# Substitutions in a nanobody against a SWIM-type domain protein

The target is a SWIM-type domain-containing protein from Thermaceae, or possibly one domain of it.

Target sequence: MSKLQRIEGFLSRLERAEAILLEGRVHRVEGLPQVYVVRGSEHYLADLERESCTCPDHAKGNTCKHLLAAVLLERAEKRKDREAVETRA

Starting nanobody: DVQLVESGGGLVQPGGSLRLSCVASGFTSSDDGSGWVRQAPGKGLEWVSYIESNGNTHYADSVEGRFAISRDNAKNTLYLQMNRLKPEDTAVYYCAKEYGVGEYGRPVTKFIAGQGTQVTVSS

The two are predicted to dock like this:
Amino acid sequence: MSKLQRIEGFLSRLERAEAILLEGRVHRVEGLPQVYVVRGSEHYLADLERESCTCPDHAKGNTCKHLLAAVLLERAEKRKDREAVETRA
Amino acid sequence: DVQLVESGGGLVQPGGSLRLSCVASGFTSSDDGSGWVRQAPGKGLEWVSYIESNGNTHYADSVEGRFAISRDNAKNTLYLQMNRLKPEDTAVYYCAKEYGVGEYGRPVTKFIAGQGTQVTVSS
């Protein structure tokens, strides 16, 4: 598989991950640090500490859209936290 | 405040049975989706079973046919019947529940897990 094909595959998964985030289908699990539920036809667990997901695509060794969605949610939450601190001066 | 309290874990011989309970409090609806997640020593988390708000159930391949999830909405309690237990079922079992909250007139879904109950399957 060429470098371009690998890049295109990753970008496709990232686009799907962004859709998951915007549709409100990824959620932090209160009580389980760095663990996220990703809702769909089945519920999957993405674990950012272990860099793993329970989905079949992750089992094949891919960086799956579910893990990417969890990363996107974490980044968005960190951005909001940083912005809140910056505006409280 | 929402809370989940698991119970029913313990030490059992291979082939034995246990029933886990999870009592939920502080929720405004008892028909939200809920389920069980486990973590074996040195391993990652795994969905064991999940029951959707509409009653549809799901099981991990490794427990299907041996475990049965159920709920009693009048008691706000989720159950996991575990039969024909194997040493590989040894884990901490967490109850996890989705619930809705209203924020400015819009529903927001959240997930919470309890503190866990230890299940040990050993001779």

The site centres on target strands carrying His27 to Glu30, Val35, Val37 and His43 to Leu45, with loops and a helix nearby. Numbering is sequential along each chain and follows no antibody scheme.

All structures and binding changes here are computed predictions rather than measurements. Each mutant is made from, and compared with, the best design so far, called the baseline.

## 1. Y50Q

Problem: Binder Tyr50, at the edge of CDR2, packs against target His43 and hydrogen-bonds to it. Does Y50Q make the binder stick better?

Solution: No, predicted binding stays roughly where it was, and Tyr50 is kept. Gln50 only grazes His43, so the full ring contact appears dispensable in this setting.

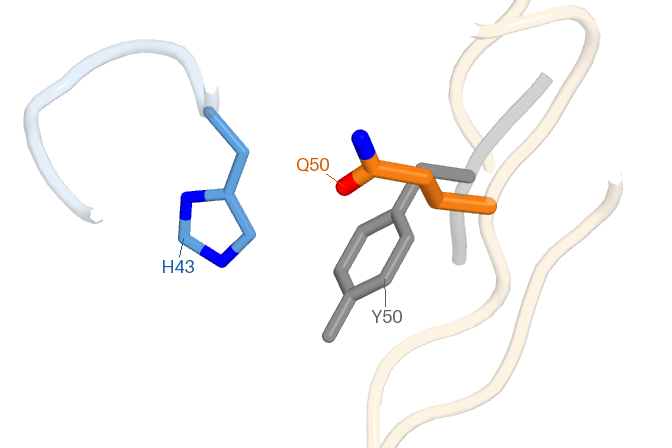
Y50Q beside target His43, with the old side chain gray, the new one orange and target residues blue. In every panel, a dashed line is a polar contact in that particular model; a bond that most other predictions lack is treated as absent in the text.

## 2. F111W

Problem: Binder Phe111, late in CDR3, contacts target His27, Val29, Val37, Arg39 and His43, and pairs with the backbone of Glu30. How does F111W bind compared with the baseline?

Solution: It is predicted to bind more tightly and becomes the baseline. Trp111 keeps these contacts except Arg39, while binder Tyr99 loses its hydrogen bond to target Glu30. The larger ring probably fills the surface of valines and histidines better.

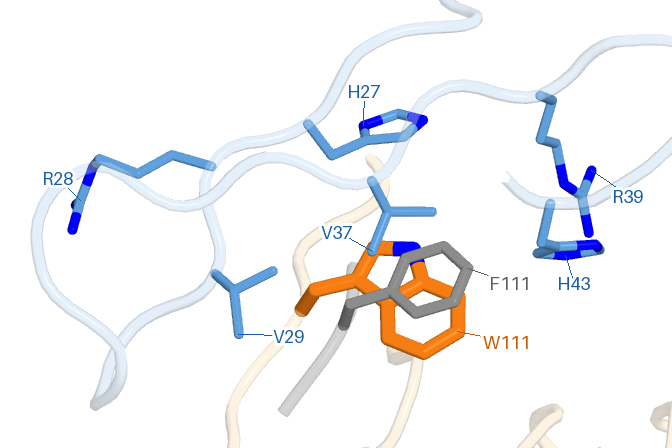
F111W among target His27, Val29, Val37, Arg39 and His43.

## 3. Y50A and T109H

Problem: Binder Tyr50 rests on target His43, while binder Thr109 lies against target His27 and makes a backbone hydrogen bond to it. Do Y50A and T109H leave binding better or worse?

Solution: Far worse in the prediction, and neither is kept. The binder cannot be placed reliably, so its new contacts are unknown and the blame cannot be divided.

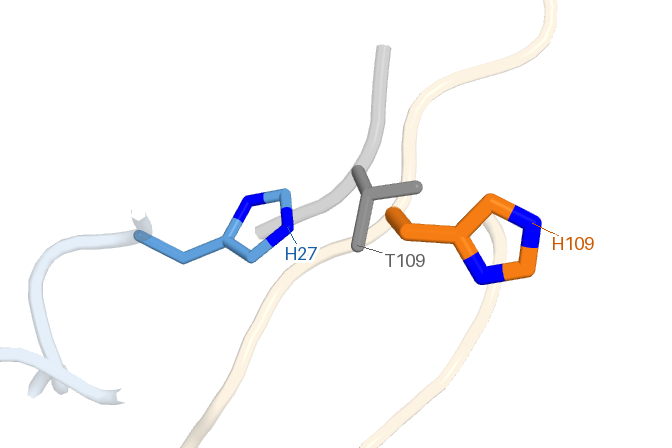
T109H beside target His27.

## 4. I112M

Problem: Binder Ile112, at the end of CDR3, leans on target Glu30. Where does I112M land relative to the baseline?

Solution: On par in predicted binding, so Ile112 stays. Met112 only brushes target Val29 and Glu30, suggesting that close packing here contributes little.

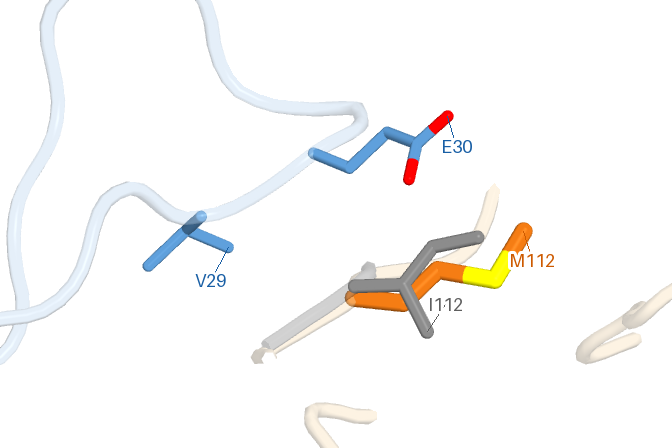
I112M near target Val29 and Glu30.

## 5. I112V

Problem: I112V shortens the same binder side chain against target Glu30. Is binding up, down or flat?

Solution: Flat, as modelled, and the baseline holds. Val112 still reaches Glu30, so isoleucine's extra carbon seems unnecessary.

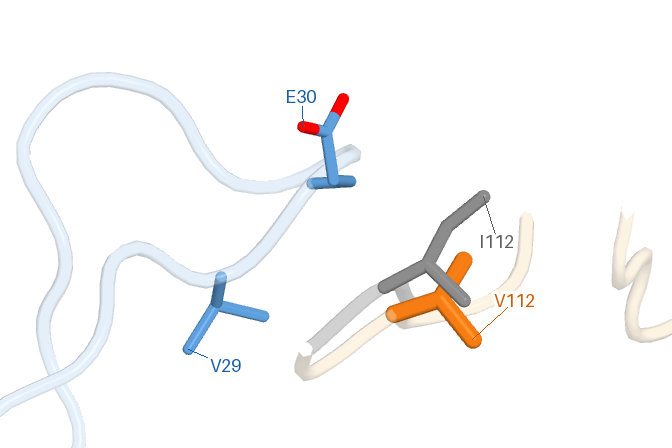
I112V near target Val29 and Glu30.

## 6. E98P

Problem: Binder Glu98, early in CDR3, has no lasting contact with the target. Would E98P bind better or worse than the baseline?

Solution: Neither; predicted binding is about the same, and Glu98 stays. Pro98 also makes no stable contact. A salt bridge appears between binder Asp32 and target Arg39, without evident net benefit.

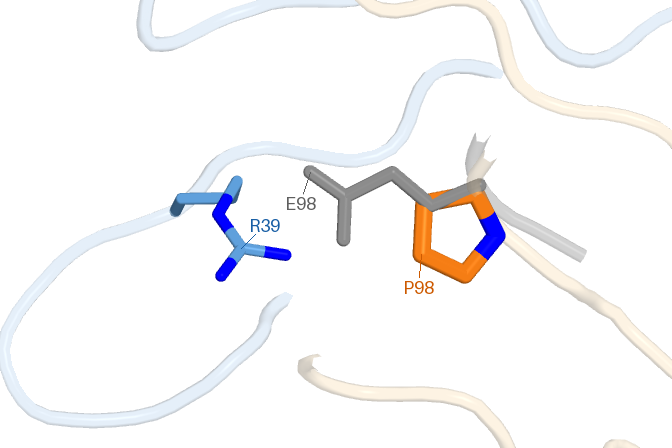
E98P with target Arg39.

## 7. Y50S

Problem: Y50S replaces the binder ring lying on target His43 with a small polar side chain. Does the binder stick better?

Solution: No, predicted binding gets worse, and Tyr50 remains. Ser50 has no consistent target contact. It is probably too short to reach His43, which the tolerated glutamine could still graze.

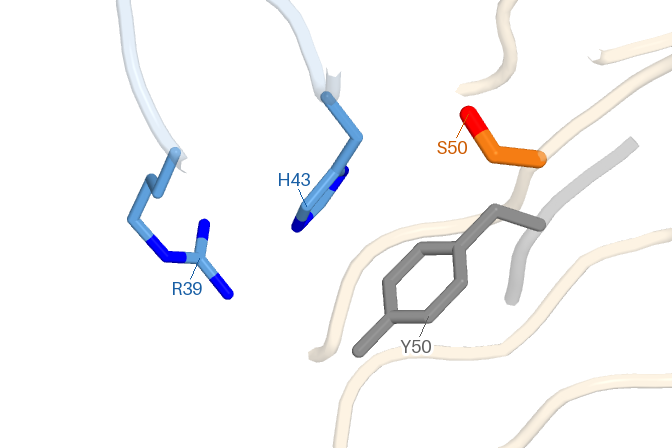
Y50S with target Arg39 and His43.

## 8. T57P and W111F

Problem: Binder Thr57, in CDR2, has no regular target contact, while binder Trp111 sits against target His27, Val29, Val37 and His43. How does the mutant with T57P and W111F compare with the baseline?

Solution: It is predicted to bind more weakly and is set aside. Pro57 stays off the target. Phe111 touches Arg39 instead of His43, and binder Tyr99 regains its bond to target Glu30. Given mutant 2, losing tryptophan is a likely cause, though proline may contribute.

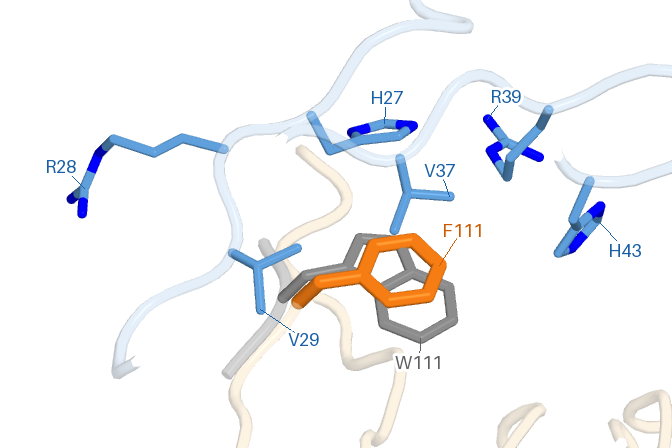
W111F among target His27, Val29, Val37, Arg39 and His43.

## 9. K110L

Problem: Binder Lys110 lies between interface residues in CDR3 but holds no target contact itself. Does K110L leave binding better or worse?

Solution: Better, by prediction, and Leu110 joins the baseline. It packs against target Arg28 and Glu30, and binder Trp111 gains a backbone-to-backbone hydrogen bond with Arg28. Leucine may lie along the carbon stems of these charged residues, helping the backbones pair.

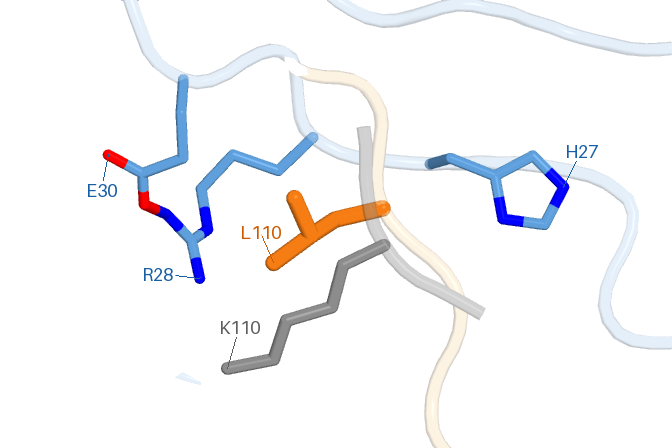
K110L beside target His27, Arg28 and Glu30.

## 10. L110Q

Problem: Binder Leu110 now rests on target Arg28 and Glu30. Where does L110Q land relative to the baseline?

Solution: Below it in predicted binding, so leucine stays. Gln110 merely skims target His27, Arg28 and Glu30, and binder Trp111 loses its backbone bond to Arg28. Binder Thr109 trades packing against His27 for a hydrogen bond. This supports the idea that nonpolar packing steadies the segment.

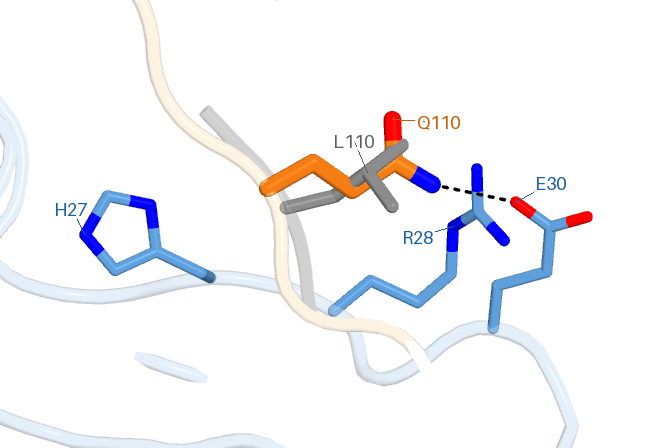
L110Q beside target His27, Arg28 and Glu30.

## 11. T57L and I112M

Problem: Binder Thr57 has no persistent target partner, and binder Ile112 touches target Glu30. Is binding up, down or flat after T57L and I112M?

Solution: Up, as computed, and both are carried forward. Leu57 makes no stable contact and Met112 lies against Glu30 as isoleucine did, so the contacts do not explain the gain. I112M alone was neutral earlier, which hints at Leu57 or the combination.

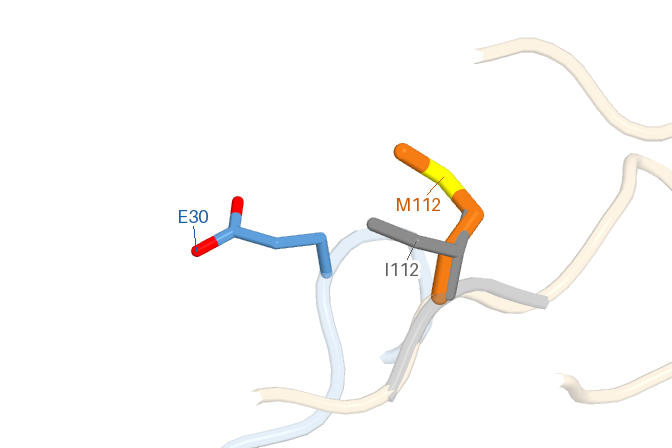
I112M beside target Glu30.

## 12. G102E

Problem: Binder Gly102, in the middle of CDR3, does not engage the target steadily. Would G102E bind better or worse than the baseline?

Solution: Better, according to the prediction, and it becomes the baseline. Glu102 finds no lasting partner either, but binder Tyr104 gains packing against Ala84 in the target helix. Replacing a flexible glycine may favor a loop shape that allows this.

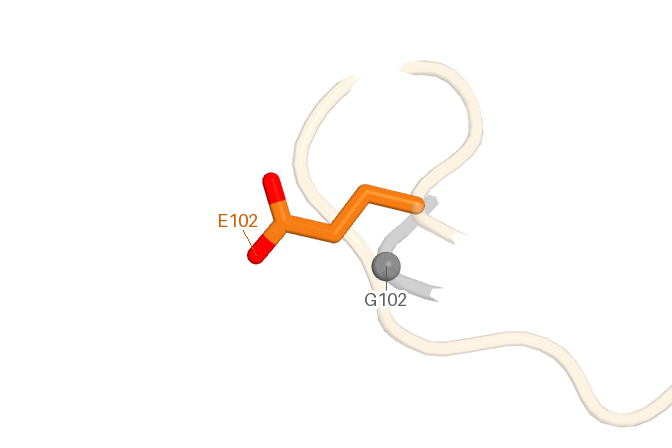
G102E, with no target residue close enough to be drawn.

## 13. M112I

Problem: In this baseline, binder Met112 only brushes target Val29 and Glu30. Does M112I make the binder stick better?

Solution: No, predicted binding is roughly unchanged, and Met112 stays. Binder Ile112 and Leu110 both settle against Glu30 without clear benefit. Methionine therefore seems unlikely to account for the gain in mutant 11.

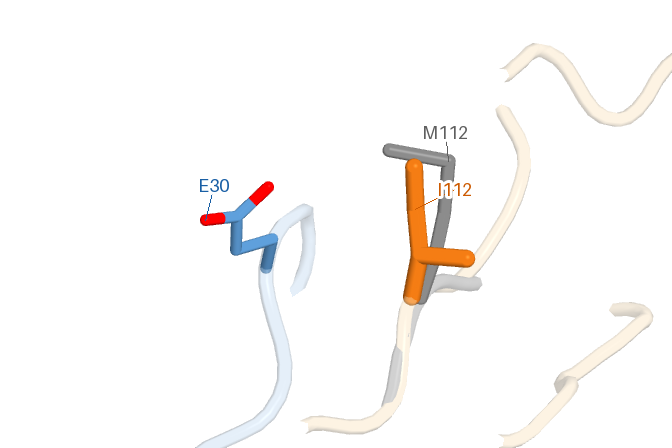
M112I beside target Glu30.

## 14. L110R

Problem: Binder Leu110 lies along target Arg28. How does L110R bind compared with the baseline?

Solution: It is predicted to bind more weakly, and leucine is retained. Arg110 holds no target contact. Binder Glu103 loses its salt bridge to target Arg28 and its proximity to like-charged Glu77, while binder Tyr104 leaves target Lys80. A positive charge near Arg28 may be repelled, disturbing the loop.

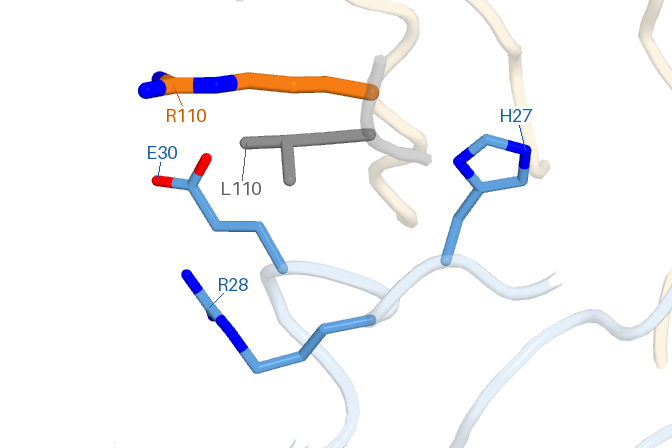
L110R beside target His27, Arg28 and Glu30.

## 15. Y50N

Problem: Binder Tyr50 now packs against target His43 and hydrogen-bonds to its backbone. Does Y50N leave binding better or worse?

Solution: Far worse, as predicted, so Tyr50 stays. Asn50 scarcely reaches His43, and binder Tyr104 loses its packing against target Lys80 and Ala84. Like serine, asparagine may be too short. Glutamine was tolerated with similarly faint contact, however, so its extra length or the earlier baseline may matter.

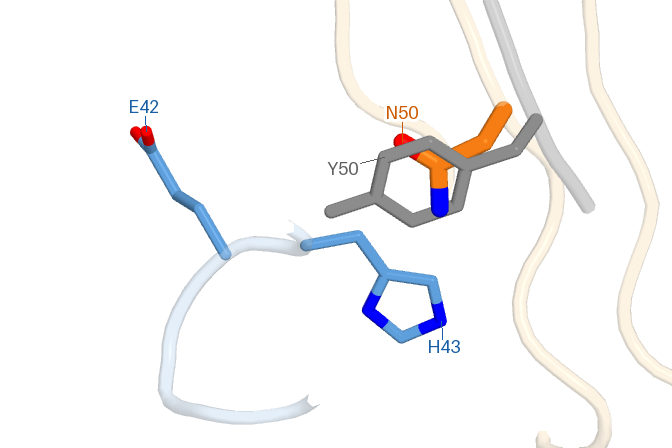
Y50N near target Glu42 and His43.

## 16. T109Y and M112V

Problem: Binder Thr109 has packing and a backbone hydrogen bond with target His27, while binder Met112 grazes target Val29 and Glu30. Where does the mutant with T109Y and M112V land?

Solution: Below the baseline in predicted binding, and neither is kept. Tyr109 retains the bond but loses the packing. Val112 grazes the same residues as methionine, and binder Leu110 gains contact with Glu30. Since valine was tolerated earlier, the bulky tyrosine is the likelier cause, although it is not tested alone.

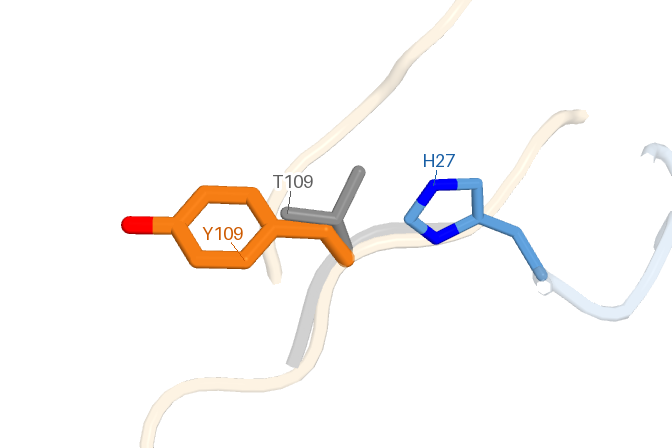
T109Y beside target His27.

## 17. Y104H

Problem: Binder Tyr104 lies on Lys80, Asp81 and Ala84 of the target helix and hydrogen-bonds to Asp81. Is binding up, down or flat after Y104H?

Solution: Flat in the prediction, and Tyr104 remains. His104 gives up Ala84 but keeps the other packing and the hydrogen bond. A smaller polar ring apparently does much the same job.

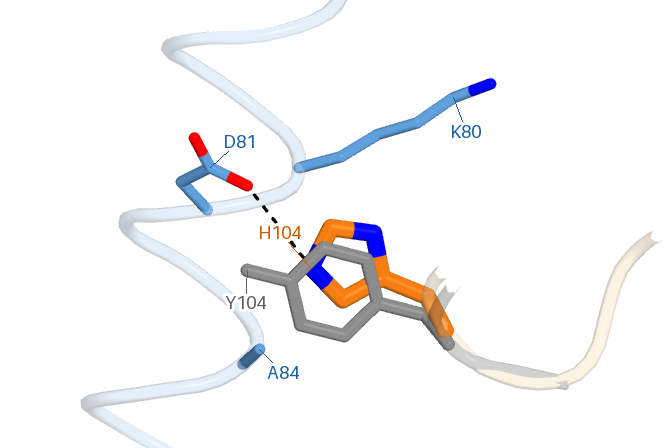
Y104H against target Lys80, Asp81 and Ala84.

## 18. S30N and M112I

Problem: Binder Ser30, in CDR1, has no stable target contact, and binder Met112 skims target Val29 and Glu30. Would S30N with M112I bind better or worse?

Solution: Neither; computed binding is about the same, and the baseline stands. Asn30 stays unengaged, while binder Ile112 and Leu110 pack against Glu30. Binder Glu103 also comes near that like-charged residue, with no clear net effect.

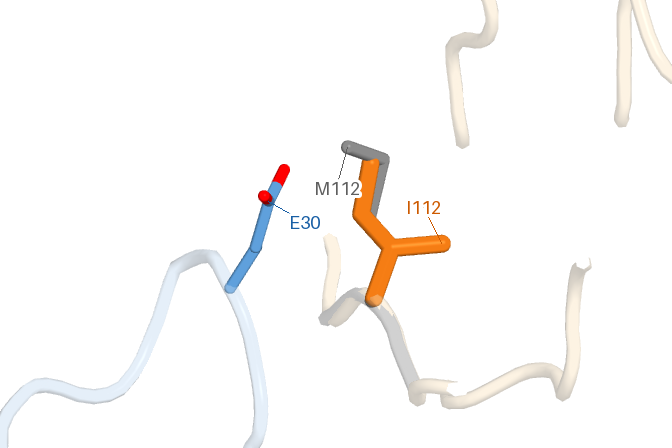
M112I beside target Glu30.

## 19. W111M

Problem: Binder Trp111 covers target His27, Val29, Val37 and His43 and pairs with the backbones of Arg28 and Glu30. Does W111M make the binder stick better?

Solution: No, predicted binding becomes far worse, and tryptophan is kept. Met111 retains the valines and the Glu30 bond but loses the histidines and the Arg28 bond. Contacts of binder Trp47, Tyr50 and Glu98 also rearrange around target His43. A narrow, flexible chain probably cannot replace the broad ring.

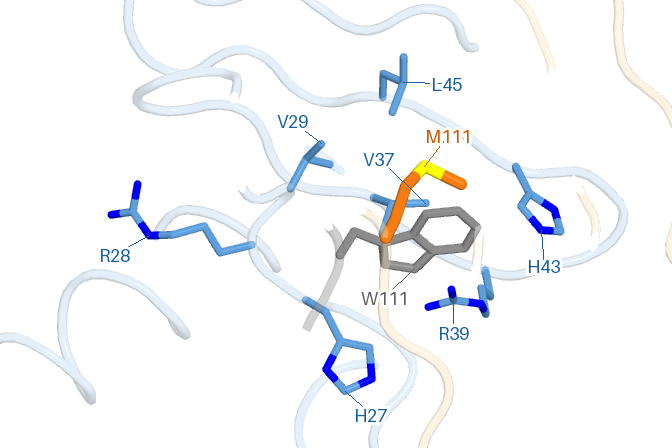
W111M among target His27, Arg28, Val29, Val37 and His43.

## What this target wants from a binder

The best design is mutant 12, which carries T57L, G102E, K110L, F111W and I112M. It is predicted to bind far better than the starting nanobody, with a confidently modelled interface.

Final sequence: DVQLVESGGGLVQPGGSLRLSCVASGFTSSDDGSGWVRQAPGKGLEWVSYIESNGNLHYADSVEGRFAISRDNAKNTLYLQMNRLKPEDTAVYYCAKEYGVEEYGRPVTLWMAGQGTQVTVSS

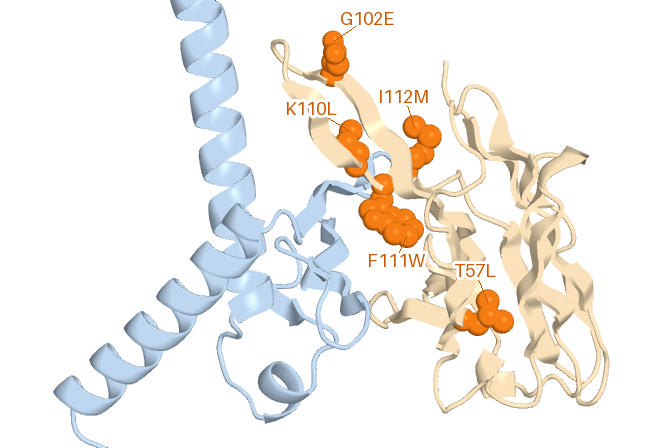
The final complex, with the target pale blue, the binder pale orange and side chains that differ from the start as orange spheres.

The predictions favor a CDR3 whose backbone pairs with the target strand from His27 to Glu30. Binder position 111 does best with tryptophan's broad ring, and position 110 with nonpolar leucine against target Arg28. Compact Thr109 seems to suit target His27, although its replacements come only alongside other substitutions. Elsewhere, the predictions favor keeping binder Tyr50 on target His43, and they accept either tyrosine or histidine at binder position 104 as a hydrogen-bonding ring on the helix. The binder's framework residues Val37, Leu45, Trp47 and Tyr94 add packing but are never varied.

Binder Glu102, and possibly Leu57, appear to help indirectly, while position 112 accepts isoleucine, valine or methionine. The binder choices to avoid, on these predictions, are smaller side chains at 111, lysine, arginine or glutamine at 110, short side chains at 50, and probably bulky rings at 109.